How does an antibody grip a surface that is both greasy and charged? The site in question, on integration host factor subunit alpha, is a pair of helical stretches joined by a short loop, where leucines and aromatic rings sit beside lysines, arginine and acidic residues. A binder has to cover the nonpolar parts without burying a charge that has no partner. All the structures and binding effects here are computed predictions, and none has been measured.

The target sequence: MALTKAEMSEYLFDKLGLSKRDAKELVELFFEEIRRALENGEQVKLSGFGNFDLRDKNQRPGRNPKTGEDIPITARRVVTFRPGQKLKSRVENASPKDE

The starting antibody Fv: VH: QVQLVQSGAEVKKPGSSVKVSCKASGGTISDLVISWVRQAPGQGLEWMGWIVPFLGRTNYAQKFQGRVIITADESSNTAYMELNSLKSEDTAVYYCAKLSRPYDPSGRESSRNVLDIWGQGTMVTVSS VL: DIVLTQTPLSLPVSLGDQASISCRSSQSLLDSDGDTLLHWYLQKPGQSPKLLIYKVSNRFSGVPDRFSGSGSGTDFTLKISRVEAEDLGVYFCSQNTQLFPTTFGAGTKLELK

Predicted complex (target, then binder):
């Protein structure tokens, strides 16, 4: 089972006493601000959790595997997430179910 | 029930900064949404901004963007509002207020939180 | 931002009078969920504001039934059926149709003649 934004909103309603409307809107705004920062080329740093970084992948030589013809690989921007040490430690110290 | 107690009155010179505190009791500051609202003498209420500590978020009214910093400190259970580059028109009472779901004994719930618990206010006077 | 215009700015009364305070918004306060997010606060002399009415007509806990709110769209009214001494102070309408900002009217001072 995966954690969803709806479940995050239910936590804010149940545990913190926020209205359902405000809880949902706060969760959406949090992710929207992350989205907007990344669209604008800004790094997102979440203390105690991790960083969202942007990496530009440059155009570079490639090869058509069928023809052997050289073709360039298009430059693009990608988003990466790097977990912080607190997050890594908590995950590593948890009891794994399938490992 | 949550209570909010603010720091005492301050007199400041133009160009300086002020940092007003808002200490919570009966609840944990990181679980509260705290707004700051000011009132110039004889004037109405003006929302300045808020902090949502459990999401690490602040949002400010456009008028105050760049001059106001709202923070919260879990160890002291206190929220702070700092206003920089003070001018005489910043003379006002500054309130912190908690966003809450309105209590309704009939069982009807508000669809949105309101400001229902306010601090006592902090007078900030800016004069030369 | 949504502008709230209150009238009158000062309302002299005698105890026992009916009082009526108007608030007009620059745009509809009806939200996407069908709620109208117009609220009323009272600030008594020397005190912080206190919530009276939320969502147009709902009295907050402990608010006497002599207070009533009405209105829709952009026009709203707060009525006090019989003014008592503890009702004196400044009344503010407020809206939070979006998550932020909250905006307020300029206030109506209810005072003795």
């Amino acid at each position: 089972m995966a954690l969803t934004k709806a479940e995050m909103s239910e936590y804010l309603f149940d545990k913190l006493g926020l209205s359902k409307r405000d809880a949902k809107e706060l969760v959406e705004l949090f992710f929207e601000e992350i989205r907007r920062a990344l669209e604008n080329g800004e790094q997102v740093k979440l203390s105690g959790f991790g960083n969202f970084d942007l990496r530009d992948k440059n155009q570079r030589p490639g090869r058509n595997p069928k023809t052997g013809e050289d073709i360039p690989i298009t430059a693009r921007r990608v988003v990466t997430f790097r977990p912080g040490q607190k997050l890594k430690s908590r995950v590593e110290n948890a009891s794994p179910k399938d490992e | 029930q949550v209570q909010l107690v603010q720091s005492g009155a301050e007199v400041k010179k133009p160009g300086s900064s002020v940092k007003v505190s808002c200490k919570a009791s009966g609840g944990t500051i990181s679980d509260l949404v705290i707004s700051w609202v000011r009132q110039a003498p004889g004037q109405g209420l003006e929302w300045m901004g808020w902090i949502v500590p459990f999401l690490g978020r602040t949002n400010y009214a456009q008028k105050f963007q760049g001059r106001v910093i709202i923070t919260a400190d879990e160890s002291s259970n206190t929220a702070y509002m700092e206003l920089n580059s003070l001018k005489s028109e910043d003379t006002a009472v500054y309130y912190c207020a908690k966003l809450s779901r309105p209590y309704d004994p009939s069982g009807r719930e508000s669809s949105r939180n309101v400001l229902d618990i306010w601090g006592q206010g902090t007078m900030v006077t800016v004069s030369s | 931002d949504i502008v709230l215009t209150q009238t009158p700015l000062s309302l002299p009364v005698s105890l026992g009078d009916q009082a009526s305070i108007s608030c007009r918004s620059s745009q509809s306060l009806l939200d996407s969920d069908g709620d109208t997010l117009l609220h009323w606060y009272l600030q008594k002399p020397g005190q912080s504001p206190k919530l009276l009415i939320y969502k147009v007509s709902n009295r907050f806990s402990g608010v006497p039934d002599r207070f009533s709110g009405s209105g829709s769209g952009t026009d709203f009214t707060l009525k006090i059926s019989r003014v008592e001494a503890e009702d004196l102070g400044v009344y503010f309408c407020s809206q939070n149709t979006q998550l932020f900002p909250t905006t307020f009217g300029a206030g109506t001072k209810l005072e003795l003649k």

HC and LC mark the antibody's heavy and light chains, each numbered sequentially, and residues without either tag belong to the target. Each design is made from the running best and compared with it. That role first falls to the starting antibody, which has no reliably predicted position on the target.

Are LC D31E and LC L99F bad news for binding? Yes, predicted binding suffers. The mutations lengthen an acid in CDR-L1 and put an aromatic ring in CDR-L3. Neither parent nor variant docks convincingly, so there are no contacts to explain the drop, and both mutations are discarded.

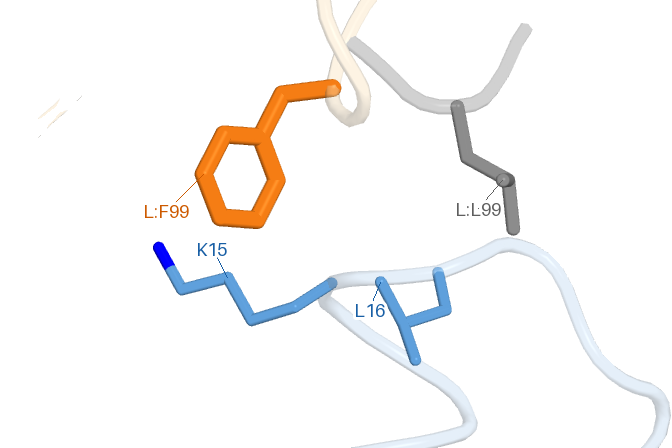
LC L99F near target Lys15 and Leu16, with the old binder laid onto the new pose, the old side chain gray, the new one orange and target residues blue. The close-ups each come from a single predicted structure, whose polar contacts are dashed; the text goes by what most predictions agree on, which may be fewer bonds.

Does a design with HC S111A, LC D31G and LC L99I retain less affinity than the running best? Yes, it is predicted to retain less. It gives up a hydroxyl in CDR-H3 and a charge in CDR-L1, and moves a branch point in CDR-L3. The binding mode remains uncertain, which leaves the cause unknown.

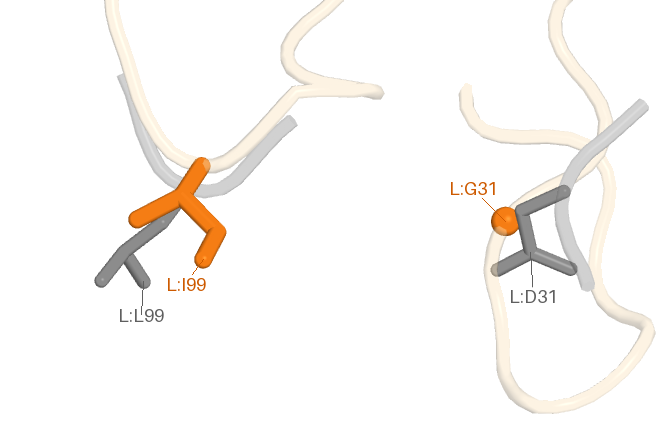
LC L99I and LC D31G, with the old binder laid onto the new pose and no target residue close enough to draw.

Is binding better after HC S111T and LC D31Y, or not? Not: the prediction is worse. Adding a methyl group and trading an acid for an aromatic ring still gives no dependable interface to inspect. The starting antibody stays the running best.

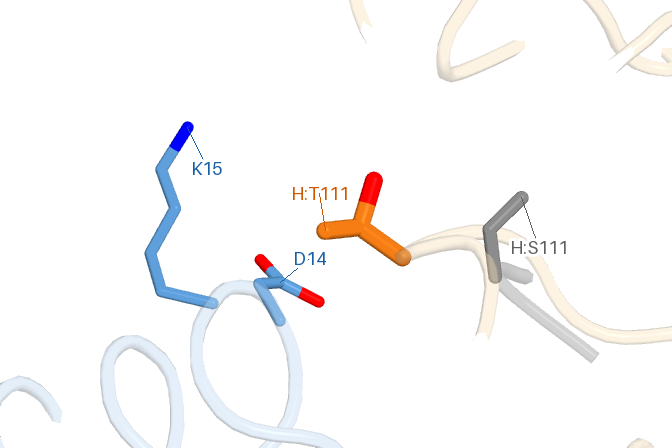
HC S111T near target Asp14 and Lys15, with the old binder laid onto the new pose.

Where does a design with HC R57M, HC R101S and HC R108K land relative to the running best? Far above it in predicted binding, and with a well-defined pose. HC Met57, in CDR-H2, rests against Leu26, Leu29 and Phe30. In CDR-H3, HC Ser101 grazes Leu16 and Gly17, while HC Lys108 makes no lasting contact.

A flexible, nonpolar methionine plausibly suits that greasy patch better than arginine, whose charge is costly to bury. Shedding positive charge may also help near the target's lysines. The mutations come together, so none can take sole credit, and all three are carried forward.

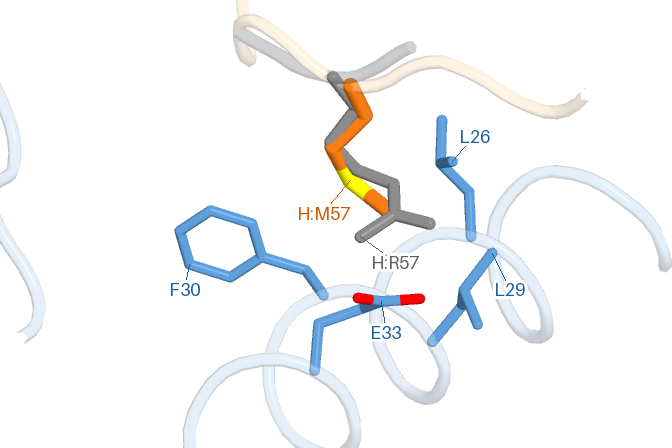
HC R57M with target Leu26, Leu29, Phe30 and Glu33.

Do HC D31Y and HC R112L spell trouble for binding? Yes, predicted binding suffers badly, and the pose becomes unreliable. In the running best, HC Asp31 forms a salt bridge with Lys15. HC Arg112 hydrogen-bonds to the backbone of Phe13 and Leu18 and lies against both, along with Gly17. Tyrosine lacks the acid's charge and leucine's side chain cannot donate hydrogen bonds, so either loss could be responsible. Neither mutation is kept.

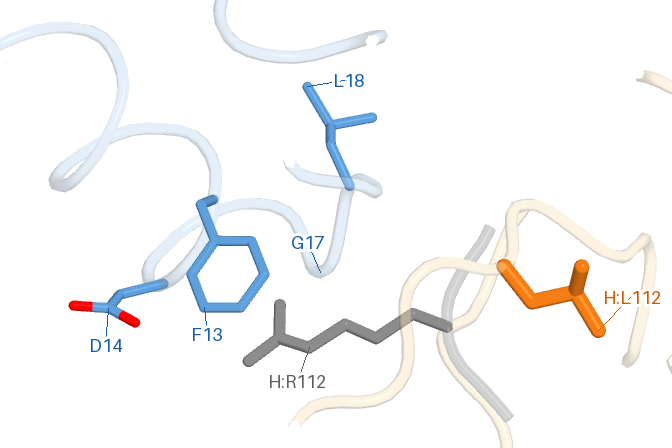
HC R112L near target Phe13, Asp14, Gly17 and Leu18, with the variant laid onto the earlier design's pose.

With HC N113H and LC D33N, does the antibody hold less affinity than the running best? Yes, far less by prediction, and it no longer settles into a clear position. HC Asn113 sits against Asp22 and hydrogen-bonds to it, an arrangement that a bulkier histidine ring may not reproduce. LC Asp33 only skims Ser19, Lys20 and Arg21, but neutralizing it could weaken attraction to those basic side chains. The pair is dropped.

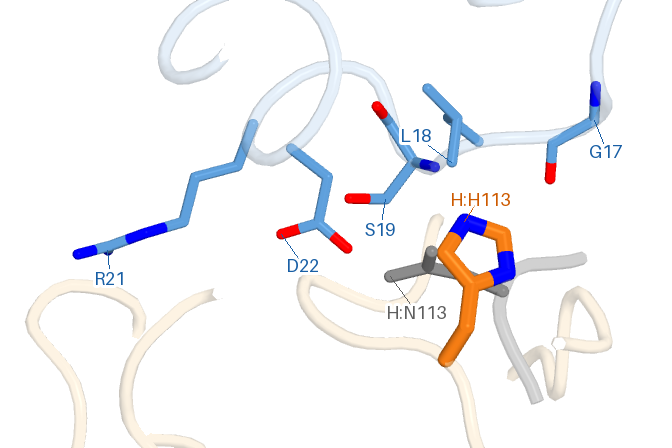
HC N113H with target Gly17, Leu18, Ser19, Arg21 and Asp22.

Do HC L55F and LC L99H improve binding, or not? They do not. Predicted binding is much worse, again without a trustworthy pose. In the parent, HC Leu55 nestles against Leu12 and Leu26, and LC Leu99 against Asp22 and Glu25. Rigid rings may fit these spaces less well than leucine does, though their separate effects are unknown. Both leucines stay.

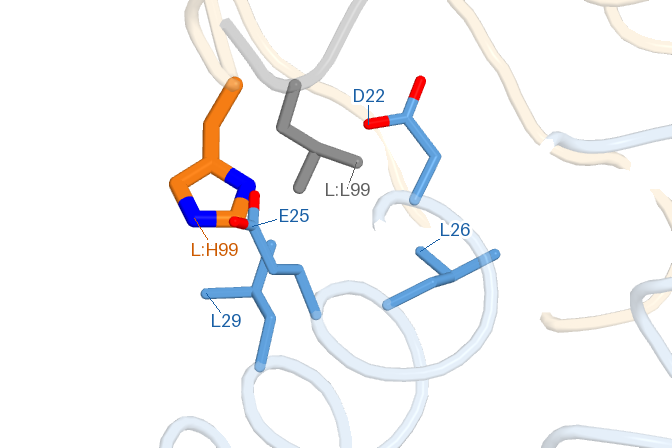
LC L99H near target Asp22, Glu25, Leu26 and Leu29, with the variant laid onto the earlier design's pose.

Where do LC S32P and LC L99P leave the design relative to the running best? Far below it in the prediction. LC Pro32 meets Arg21 more fully than the serine does, but LC Pro99 keeps only Glu25 of the leucine's partners, losing Asp22. Elsewhere, LC Asp31 loses its salt bridge to Arg21, and HC Trp50 comes away from Leu26 and Leu29. Proline restricts the backbone, so reshaped loops could explain why the losses spread. Neither proline is kept.

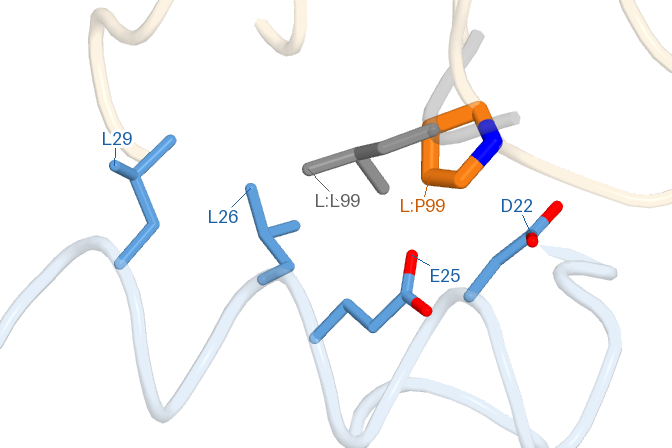
LC L99P with target Asp22, Glu25, Leu26 and Leu29.

Is the pairing of LC L37F and LC L99N bad news for binding? Yes, predicted binding falls. LC Phe37 leans on Ser19, where the leucine merely brushes Arg21. LC Asn99 touches Glu25 but lets go of Asp22, and HC Trp50 loses Leu29. New contacts from HC Leu99 to Leu18 and from HC Pro102 to Lys15 apparently fail to compensate. Extra touches need not mean a better fit, and the running best stands.

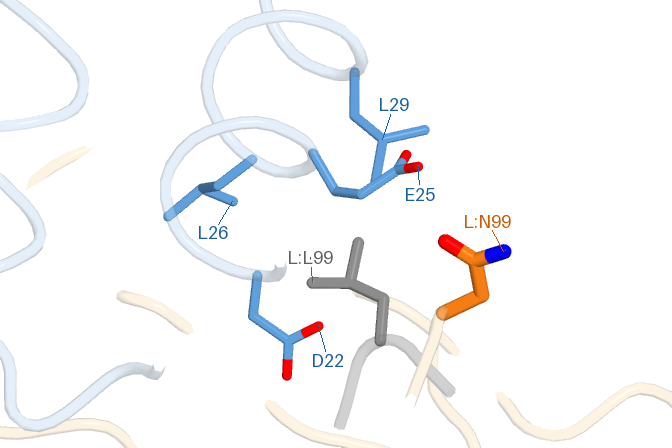
LC L99N with target Asp22, Glu25, Leu26 and Leu29.

Does the variant with HC M57T and HC N113T retain less affinity than the running best? Yes, much less is predicted. HC Thr57 reaches only Phe30, giving up the methionine's hold on Leu26 and Leu29, and HC Trp50 loses those leucines too. HC Thr113 keeps a hydrogen bond to Asp22, adds another involving the backbone, and touches Leu18.

Nearby, HC Ser111 gains a backbone hydrogen bond to Ser19, while HC Arg112 loses its bond to Phe13 and moves close to the like-charged Arg21. The uncovered greasy patch is a likely cause of the drop, though not an isolated one. The design is set aside.

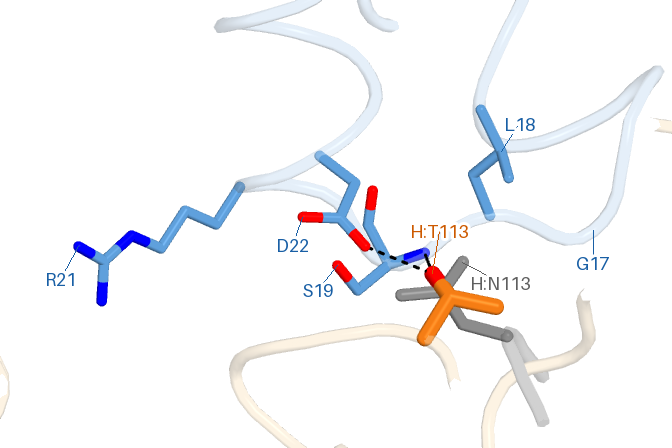
HC N113T with target Gly17, Leu18, Ser19, Arg21 and Asp22.

Is binding better after HC Y103S, LC D31N and LC N96E, or not? No, it is predicted to be worse. None of the new residues holds a steady contact. Gone are the hydrogen bond from HC Tyr103 to the backbone of Asp14, the salt bridge from LC Asp31 to Arg21, and the backbone hydrogen bond between LC Asn96 and Arg21. HC Arg112 shifts from Phe13 and Gly17 to Ser19 and Asp22, which seems insufficient repayment. These mutations go no further.

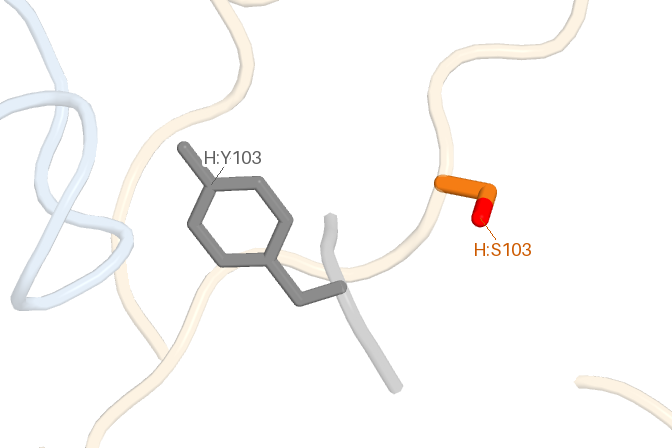
HC Y103S, with the old binder laid onto the new pose and no target residue close enough to draw.

Where does a design with HC L32V and HC P102L land? Above the running best in predicted binding. The direct contacts do not explain it: HC Val32 skims Leu16 just as the leucine does, and HC Leu102 lacks even the proline's faint touch on Gly17.

The effect may be indirect, with the loss of proline letting CDR-H3 resettle. HC Ser101 now hydrogen-bonds to the backbone of Gly17, HC Glu109 meets Ser19, and HC Asn59 bonds to Glu33, although HC Trp50 loses Leu29 and HC Arg112 leaves Phe13. Both mutations join the running best.

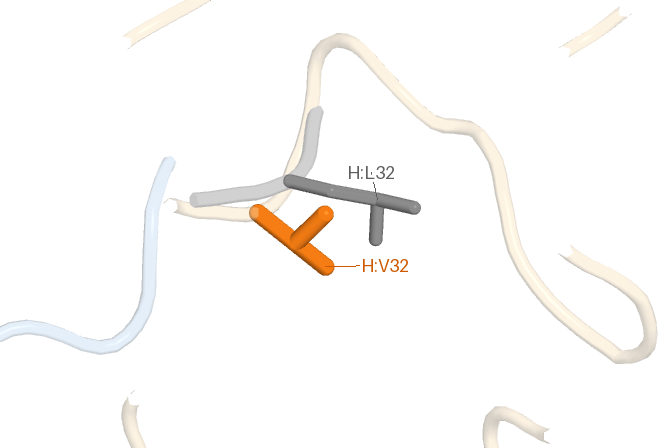
HC L32V, with no target residue close enough to draw.

Are HC N113T and LC P101R bad news for binding? No, good news: predicted binding rises, and both are carried forward. In this parent, HC Asn113 hydrogen-bonds with Gly17, Ser19 and the Asp22 region of the site, the last through a backbone interaction. HC Thr113 gives up the bonds to Gly17 and Ser19, but fits against Leu18 and Ser19 and adds a further bond to Asp22. Threonine's methyl and hydroxyl seem suited to a spot flanked by a leucine and an acid.

LC Arg101, like the proline, has no steady target contact. Elsewhere, HC Ser101 pairs backbone to backbone with Gly17, and HC Trp50 trades Leu26 for Leu29, while the bond to Glu33 is lost. The same threonine appears in the earlier, weaker design with HC M57T, so its company probably matters, and its own contribution remains unresolved.

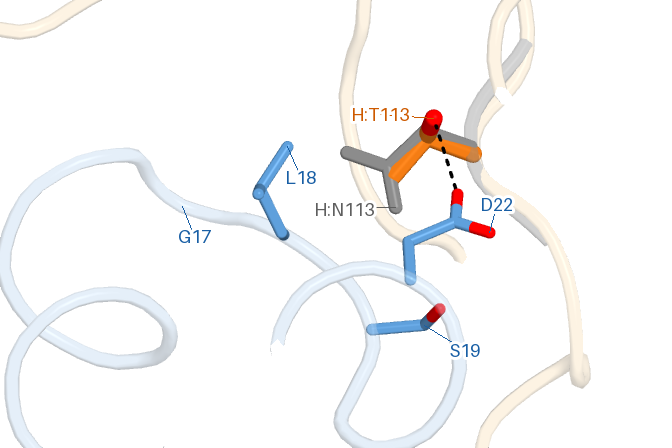
HC N113T with target Gly17, Leu18, Ser19 and Asp22.

Does a design with HC D31S, HC F54I and HC T113F keep less affinity than the running best? Yes, far less in the prediction. HC Ser31 only grazes Lys15 and Leu16, with no salt bridge. HC Ile54 keeps Tyr11 but loses the phenylalanine's reach to Leu12 and Lys15. HC Phe113 touches Leu18 and Asp22 without the threonine's hydrogen bonds, and HC Ser101 and HC Ser111 lose their backbone bonds to the target loop. Any of these losses could contribute, and the design is discarded.

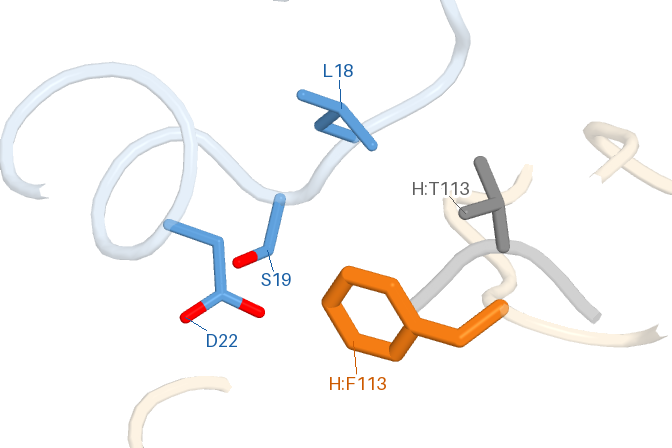
HC T113F near target Leu18, Ser19 and Asp22, with the old binder laid onto the new pose.

Is binding better after HC S100H and HC S110H, or not? Not better: the prediction is about unchanged. HC His100 sits more firmly against Gly17 than the serine does, and HC His110 still only brushes Ser19. These positions appear to have room for a ring but little to gain from one, so the serines stay.

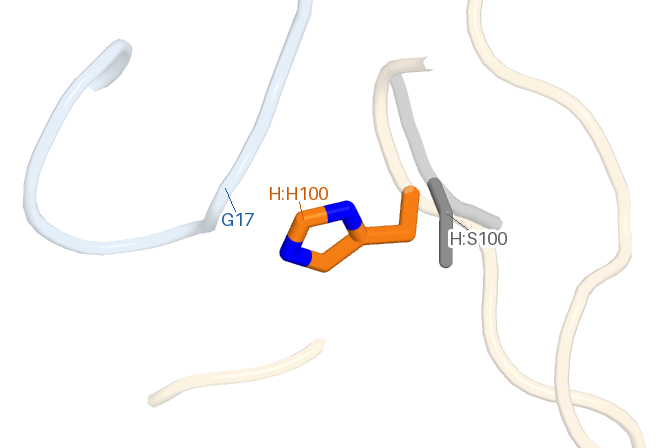
HC S100H with target Gly17.

The best design overall carries HC L32V, HC R57M, HC R101S, HC P102L, HC R108K, HC N113T and LC P101R. It is predicted to bind far better than the start, with a confidently modelled interface.

Its sequence: VH: QVQLVQSGAEVKKPGSSVKVSCKASGGTISDVVISWVRQAPGQGLEWMGWIVPFLGMTNYAQKFQGRVIITADESSNTAYMELNSLKSEDTAVYYCAKLSSLYDPSGKESSRTVLDIWGQGTMVTVSS VL: DIVLTQTPLSLPVSLGDQASISCRSSQSLLDSDGDTLLHWYLQKPGQSPKLLIYKVSNRFSGVPDRFSGSGSGTDFTLKISRVEAEDLGVYFCSQNTQLFRTTFGAGTKLELK

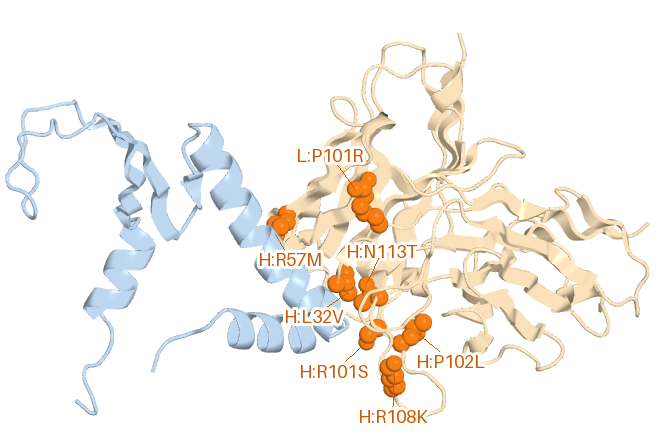
The whole final complex, with the target pale blue, the binder pale orange and side chains that differ from the start as orange spheres.

So what does this target want? The predictions favor a nonpolar CDR-H2 over the helices. Long, flexible HC Met57 spans Leu26, Leu29 and Phe30, supported by HC Trp50, HC Val52 and HC Leu55, while aromatic HC Phe54 covers Tyr11, Leu12 and Lys15. From the other chain, LC Leu99 lies against Asp22 and Glu25, and LC Phe100 against Leu18, Asp22 and Leu26.

Along the target loop, they favor small polar residues and backbone hydrogen bonds: HC Ser101 at Gly17, HC Ser111 at Ser19, and HC Thr113 at Asp22. Around these, they favor matched charges, with HC Asp31 facing Lys15, LC Asp31 and LC Asp33 facing Arg21, and HC Arg112 pairing with Asp22 and Glu25 despite its closeness to Arg21.

The predictions disfavor designs that remove those charges, shorten HC Met57 or HC Phe54, put a ring at HC position 113, or replace LC Leu99. Every design changes several residues at once, so these preferences are inferred from combinations.